Client: A lone tryptophan sits on a strand at the binding site of my target, small ribosomal subunit protein uS10 from Mesomycoplasma hyopneumoniae. What does the surface around it want from an 84-residue minibinder?

The target sequence is: MNTTSIKIKLKSFDHRQIDAAAKKIILLARELNIETRGPVPLPTSRAIYTILRSVHINKKSREQFESRTHKRLVILKVLPTNQKLVTEKISRSQLPAGVWIEIEVS

The starting binder is: SKEFEKFFYRVLMSFFLIVKKLKEKGYKPAFKLYMNAEGYVKIEIIGIDLKTGEIIKYLIPQRKVTSKEEREEIISKLVEILNQ

The two are predicted to dock like this:
Amino acid sequence: MNTTSIKIKLKSFDHRQIDAAAKKIILLARELNIETRGPVPLPTSRAIYTILRSVHINKKSREQFESRTHKRLVILKVLPTNQKLVTEKISRSQLPAGVWIEIEVS
Amino acid sequence: SKEFEKFFYRVLMSFFLIVKKLKEKGYKPAFKLYMNAEGYVKIEIIGIDLKTGEIIKYLIPQRKVTSKEEREEIISKLVEILNQ
Repeated sequence: MNTTSIKIKLKSFDHRQIDAAAKKIILLARELNIETRGPVPLPTSRAIYTILRSVHINKKSREQFESRTHKRLVILKVLPTNQKLVTEKISRSQLPAGVWIEIEVS
Repeated sequence: SKEFEKFFYRVLMSFFLIVKKLKEKGYKPAFKLYMNAEGYVKIEIIGIDLKTGEIIKYLIPQRKVTSKEEREEIISKLVEILNQ
């Protein structure tokens, strides 16, 4: 009874896209009767980029740009007999634009 | 696209095979694949030898993969890892 754990972390600047992708993965898992956990919202990553701009010699201006990376975690427990079918279903789940998928197999 | 789906499938199947082989050798594996629809790919493969605590790491750095030749290059690297 050896299962392979597939952890799928979805990352995007647009939370609506990762929510839709996570829902698709959950529905795929239910169709295959695969043990699932999630979707779990993970902490949003925040990055601030500062660009220095100067209009005049004695005046400074700054612009700050914020990016937020939304994250969702889905865990699938896959038996060897289902491995090929799960892989086919996952690979056919097209990524929306701007979505990064992180897949950890252990 | 169908070419992207086939590539994604081949990468995932390679992961499953590498995980199985490393576990049989006594490693605790962790494989990470980063992909997006724009064609960026990054692959990290980590294994810890449970007997010695040694760490094996293979990295395919982030790159944009837009051609069949580039996709086959990545698959070849995964096959090389599998054959180790």

Consultant: The binder pairs its first strand with the target strand carrying that tryptophan, Trp100, and lays its first helix across this strand and a neighbouring target helix. All structures and binding effects here are computed, not measured, and may be mistaken. Every substitution is in the binder, and each variant is compared with the parent sequence, the best design up to that point.

Client: Is the binder improved by Val19 to Ala with Tyr40 to Glu?

Consultant: It appears not; predicted binding is about the same, so the parent stays. Ala19 loses the target's Val105 and Ser106, and Glu40 loses its Trp100. The binder shifts, making other contacts with the end of the target strand that may compensate.

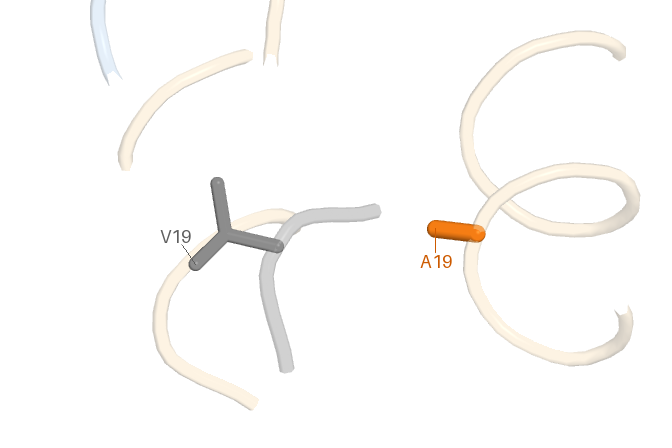
Val19 to Ala, with the old binder laid onto the new pose; old side chains are gray, new ones orange and target residues blue, though none is close enough to draw here. Each close-up shows one of several predicted models, with close polar atoms joined by dashes; a bond that most other predictions lack is treated as absent in the text.

Client: Following Phe31 to Tyr, how does the binder compare with the parent sequence?

Consultant: It is predicted to bind comparably, and the substitution is dropped. Phe31, on the first strand, makes a backbone hydrogen bond with target Val105. Tyr31 only grazes that strand, apparently at little cost.

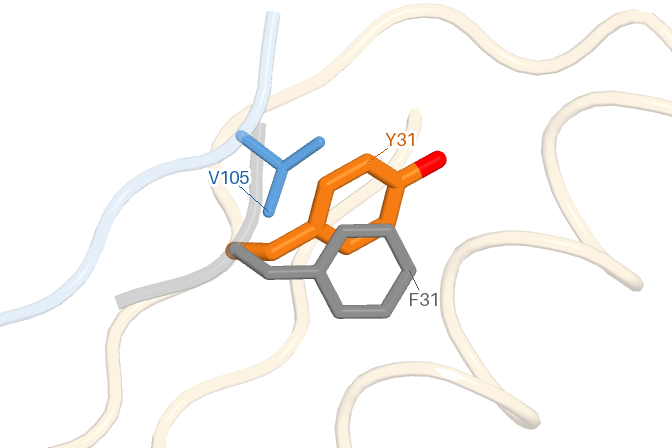
Phe31 to Tyr, beside target Val105.

Client: Is Leu12 to Tyr with Leu33 to Lys a neutral change?

Consultant: No, it's predicted to be detrimental. Leu12, on the helix, sits against target Thr87, Ile90 and Ile103, while Leu33 pairs its backbone with that same Ile103. The variant cannot be placed reliably, so it is only an inference that bulk or charge disturbs this largely nonpolar patch.

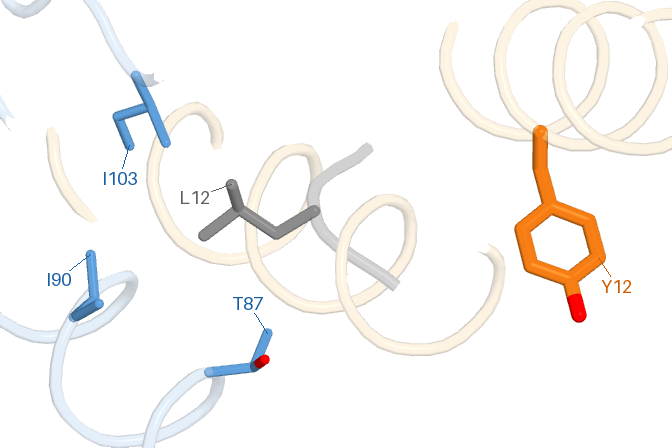
Leu12 to Tyr, laid onto the parent's pose, with target Thr87, Ile90 and Ile103.

Client: Would Phe16 to Ser with Lys23 to Tyr hurt how the binder sticks?

Consultant: Yes, it's predicted to hurt badly. Phe16 reaches from the helix to target Thr4, Ile6, Gln83 and Val105, and Lys23 hydrogen-bonds to the backbone of target Ser106. No dependable pose emerges. Serine probably cannot fill the ring's space, though either substitution could contribute.

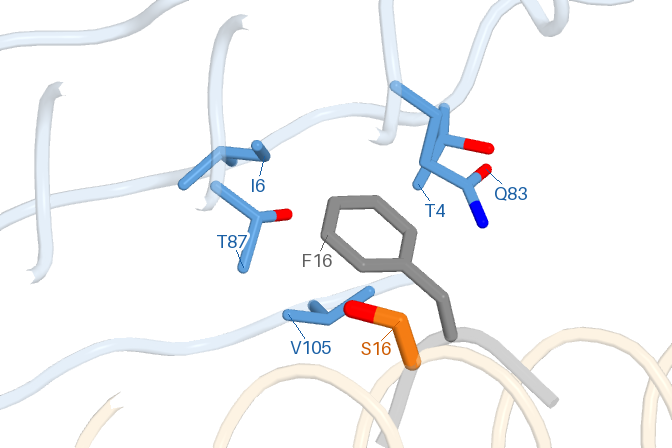
Phe16 to Ser, laid onto the parent's pose, with target Thr4, Ile6, Gln83, Thr87 and Val105.

Client: Does binding rise after Phe31 to Ala with Met35 to Tyr?

Consultant: Yes, predicted binding rises sharply, and this becomes the parent sequence. Both strand positions keep their backbone hydrogen bonds, to target Val105 and Ile101 respectively, and Tyr35 now also rests against Ile101. Its ring may cover that nonpolar surface better, but the two effects aren't separated.

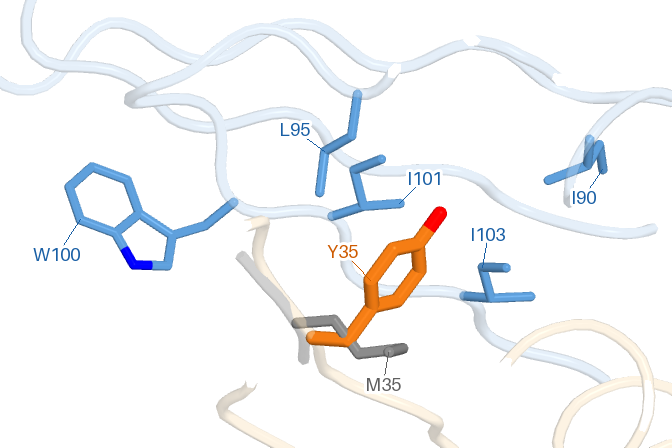
Met35 to Tyr, among target Ile90, Leu95, Trp100, Ile101 and Ile103.

Client: Is the variant with Ala31 to Ile and Tyr34 to Thr the better binder?

Consultant: Yes, predicted better, and both carry forward. Ile31 keeps the backbone bond. Thr34 still touches target Trp100, but gives up tyrosine's hydrogen bond to it and the contact with target Glu102. Those losses don't explain a gain; perhaps these beta-branched residues, which generally favor strands, steady the binder's edge.

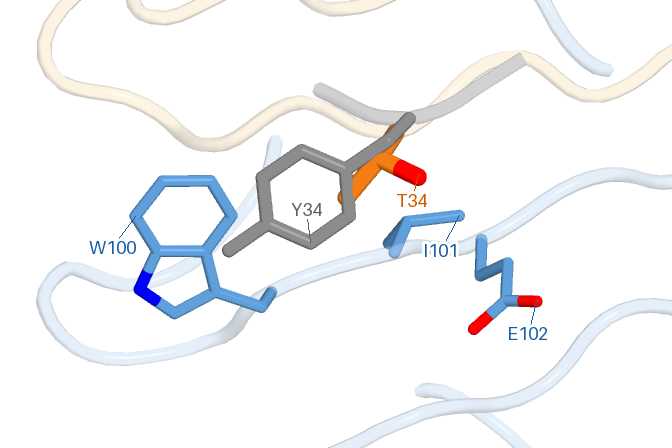
Tyr34 to Thr, with target Trp100, Ile101 and Glu102.

Client: Is the binder improved by Phe8 to Asp?

Consultant: It appears not; modelled binding worsens greatly. Phe8 lies against Ser91 on the target helix, whereas Asp8 finds no lasting partner. The binder shifts, and its Glu5 and Tyr9 lose contacts with that helix. A charge is probably costly where the helices meet.

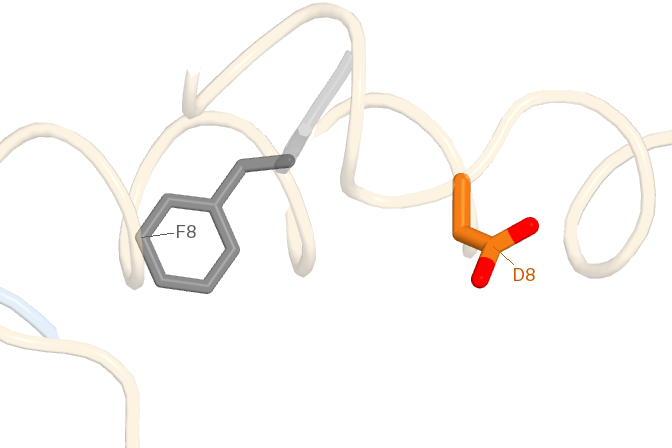
Phe8 to Asp, with the old binder laid onto the new pose and no target residue near enough to draw.

Client: Following Leu12 to Tyr and Lys32 to Asn, how does the binder compare?

Consultant: It is predicted to bind far worse than the parent. Tyr12 retains leucine's target neighbours, but Asn32 loses the salt bridge to target Glu102, and binder Phe16 leaves target Val105. Crowding by the larger ring, the lost charge, or both could be responsible.

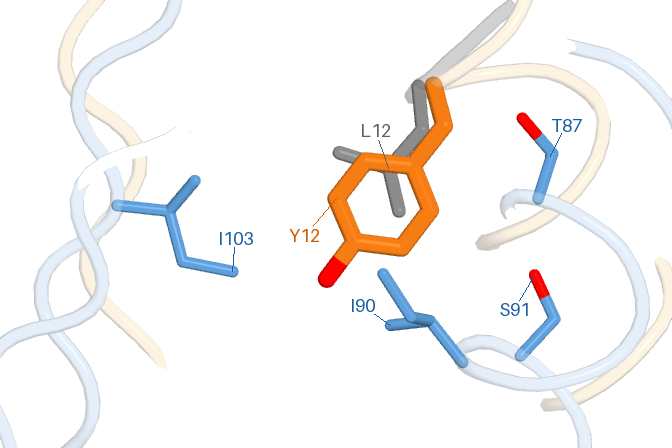
Leu12 to Tyr, with target Thr87, Ile90, Ser91 and Ile103.

Client: Is Val19 to Phe neutral as far as binding goes?

Consultant: No, it's expected to be detrimental. Phe19 keeps valine's contacts with target Val105 and Ser106 and adds Thr4, but the binder's Phe16, a helical turn away, loses Val105. The new ring may crowd its neighbour, so an extra contact need not help.

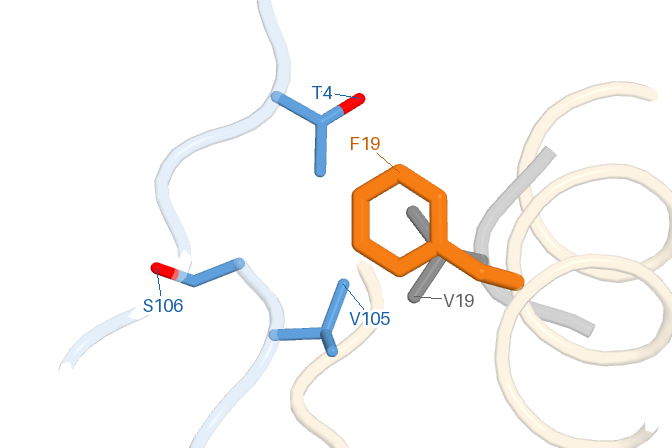
Val19 to Phe, with target Thr4, Val105 and Ser106.

Client: Would Leu12 to Ile with Tyr35 to Leu hurt?

Consultant: Yes, it's predicted to hurt a great deal. Ile12 loses leucine's hold on the target as the binder moves. Leu35 keeps its backbone bond to target Ile101 but trades the target's Leu95 and Ile103 for Ser91. Both replacements are hydrophobic, which suggests that shape matters too.

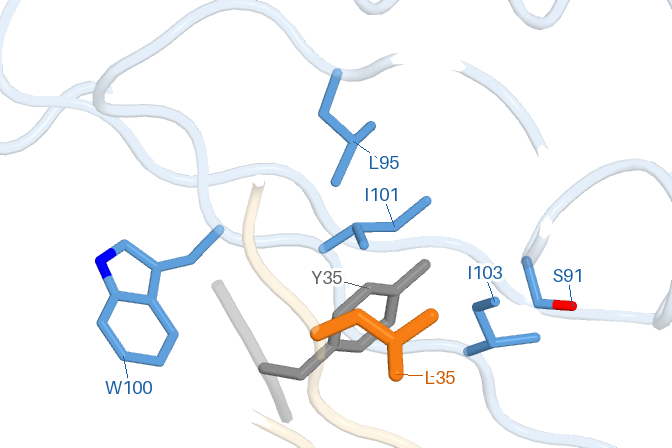
Tyr35 to Leu, with target Ser91, Leu95, Trp100, Ile101 and Ile103.

Client: Does binding rise after Glu5 to Gln?

Consultant: No, it stays flat in the prediction, and Glu5 remains. Near the start of the binder helix, either side chain touches target Ser91 and Arg92, so the negative charge seems dispensable.

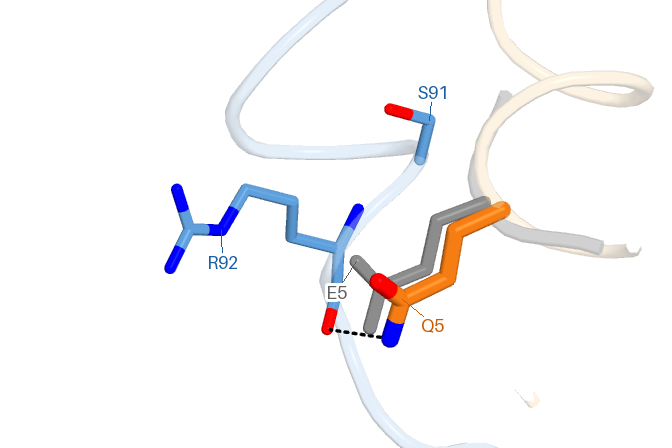
Glu5 to Gln, with target Ser91 and Arg92.

Client: Is the Phe8 to Ile variant the better binder here?

Consultant: Yes, predicted better, and it becomes the parent sequence. Ile8 meets target Ser91 as the ring did. Binder Thr34 gains contact with target Glu102, while binder Lys32 loses its salt bridge there. These contacts don't clearly explain the gain; a smaller side chain that stays nonpolar may fit more easily between the helices.

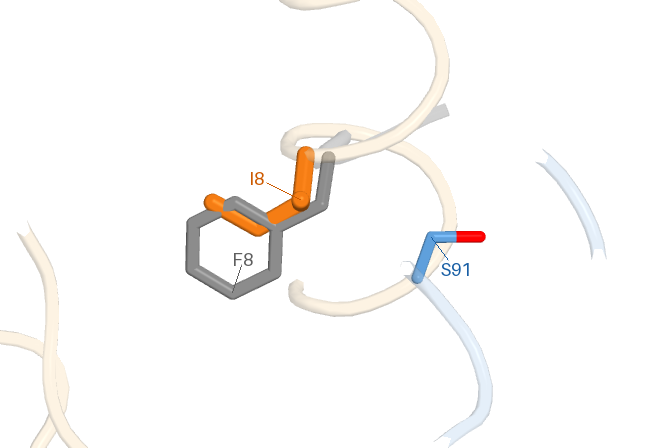
Phe8 to Ile, beside target Ser91.

Client: Is the binder improved by Gln62 to Val?

Consultant: It appears not; predicted binding is much weaker. Gln62 reaches from a binder loop to target Trp100, and Val62 does not. The pose changes, pulling binder Glu5 and Ile8 off target Ser91. The longer, polar glutamine may help hold the binder's orientation.

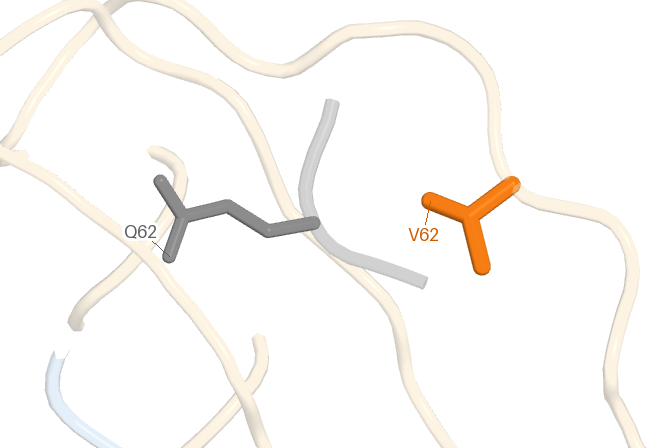
Gln62 to Val, with the old binder laid onto the new pose and no target residue near enough to draw.

Client: Following Lys32 to Arg, how does binding compare?

Consultant: It is computed to be comparable, so lysine stays. Lys32 now lies against target Glu104; arginine makes a salt bridge there and also touches target Glu102. Exposed salt bridges often earn little because water competes for the charges, which may apply here.

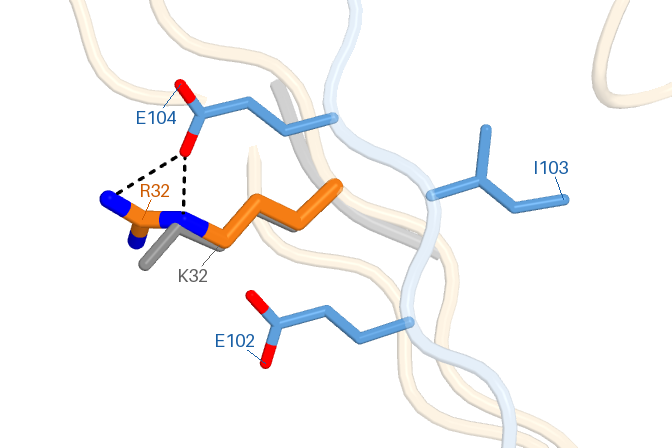
Lys32 to Arg, with target Glu102, Ile103 and Glu104.

Client: Is Ile31 to Asn with Leu33 to Phe a neutral change?

Consultant: Yes, predicted neutral, and neither is kept. The backbone hydrogen bonds to target Val105 and Ile103 both survive. Pairing through the main chain probably allows some freedom in these side chains.

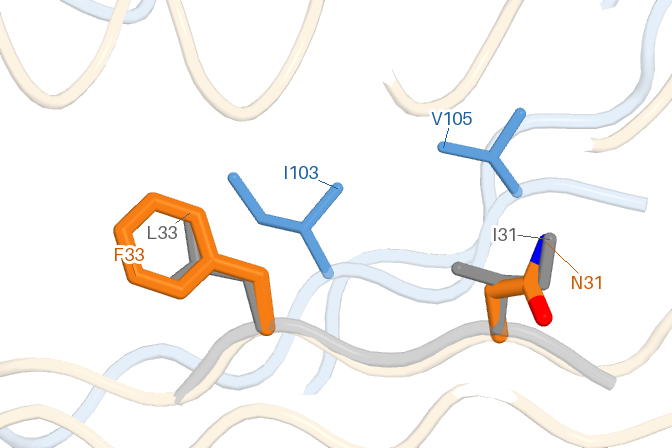
Ile31 to Asn and Leu33 to Phe, with target Ile103 and Val105.

Client: Would Phe16 to Lys with Ile74 to Leu hurt how it sticks?

Consultant: Yes, it's predicted to hurt severely. Lys16 loses the ring's contacts with target Thr4, Ile6, Gln83 and Val105, and the binder shifts. Position 74, on its second helix, has no stable target contact either way. That points toward the lost ring, though an effect within the binder isn't excluded.

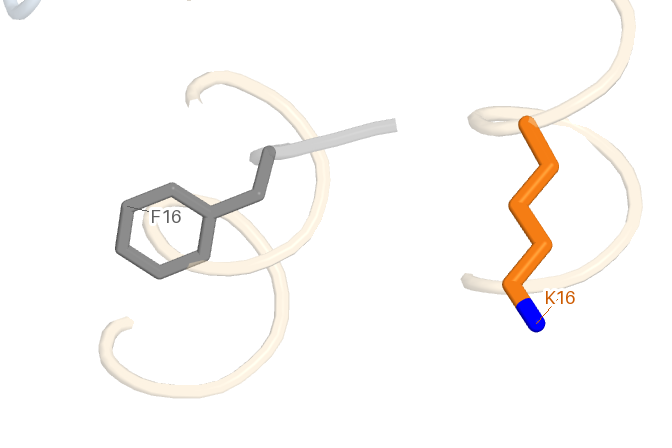
Phe16 to Lys, with the old binder laid onto the new pose and no target residue near enough to draw.

Client: Does binding rise after Tyr9 to Phe with Lys32 to Arg?

Consultant: No, modelled binding stays level, and the parent stands. Phe9 covers target Lys84, Thr87 and Glu88 just as tyrosine does, suggesting the hydroxyl adds little. Arg32 again forms a salt bridge with target Glu104.

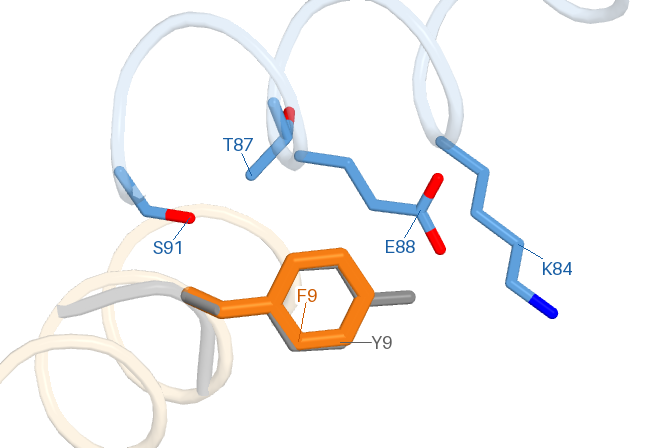
Tyr9 to Phe, with target Lys84, Thr87, Glu88 and Ser91.

Client: Is the variant with Thr34 to Tyr and Tyr35 to Val the better binder?

Consultant: No, predicted worse. Tyr34 touches target Trp100 and Glu102, as threonine does. Val35 still meets target Leu95 and bonds to the backbone of target Ile101, but no longer packs against it. Valine may be too short, although restoring Tyr34 could also cost something.

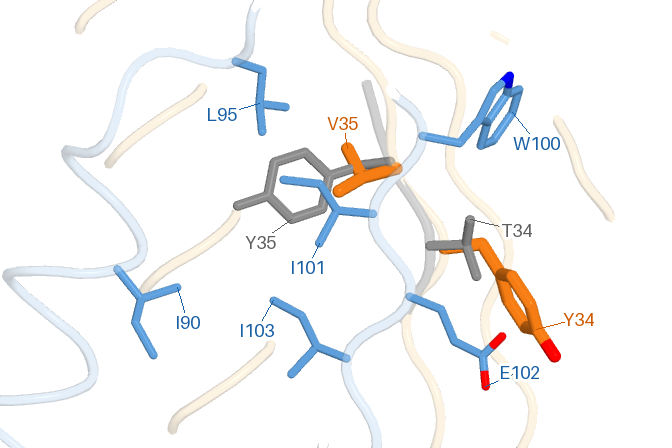
Thr34 to Tyr and Tyr35 to Val, with target residues including Leu95, Trp100, Ile101 and Glu102.

Client: Is the binder improved by Glu5 to Ala with Lys23 to Asp?

Consultant: It appears not; predicted binding hardly changes. Ala5 loses a hydrogen bond to target Gln94 and only brushes the target's Ser91 and Arg92. Asp23 gives up a faint contact with target Ser106. Both ends of the binder helix seem tolerant.

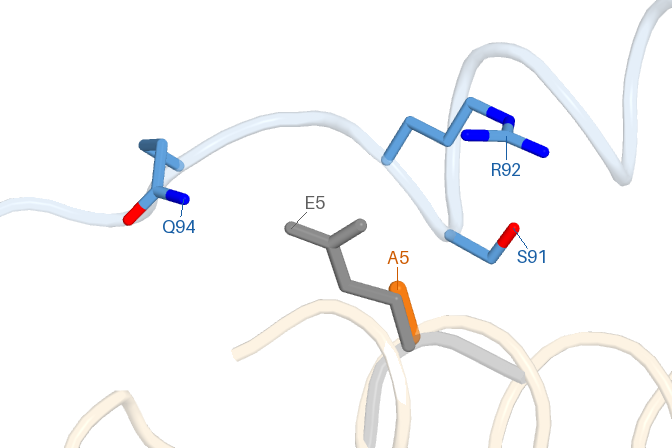
Glu5 to Ala, with target Ser91, Arg92 and Gln94.

Client: Which design comes out best overall?

Consultant: The one carrying Phe8 to Ile, Phe31 to Ile, Tyr34 to Thr and Met35 to Tyr. It is predicted to bind far better than the start, with a confidently modelled interface.

Its sequence is: SKEFEKFIYRVLMSFFLIVKKLKEKGYKPAIKLTYNAEGYVKIEIIGIDLKTGEIIKYLIPQRKVTSKEEREEIISKLVEILNQ

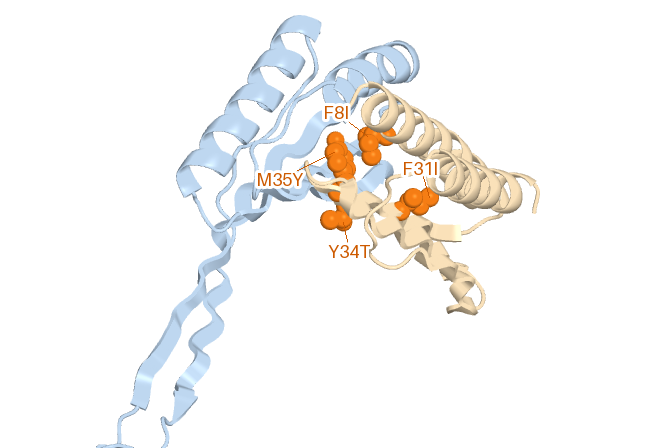
The final complex, with the target pale blue, the binder pale orange and side chains that differ from the start as orange spheres.

Client: So what does this target want from a binder?

Consultant: The predictions favor a strand whose positions 31, 33 and 35 pair with the backbone of target Val105, Ile103 and Ile101. The preferred combination has tyrosine at 35, against target Leu95 and Ile101, and threonine at 34, which joins the binder's Gln62 beside target Trp100.

On the binder helix, they favor fitted nonpolar side chains: isoleucine at 8 against target Ser91, leucine at 12 against target Thr87 and Ile103, phenylalanine at 16 by target Ile6 and Val105, and something small at 19. The evidence for 12, 16, 34 and 35 comes from paired substitutions, so it is less certain.

They argue against aspartate at 8, a reshaped side chain at 12, polar residues at 16, bulk at 19, smaller aliphatic residues at 35 and valine at 62. Changing charges at the helix ends, or adding a salt bridge through arginine at 32, is expected to make little difference.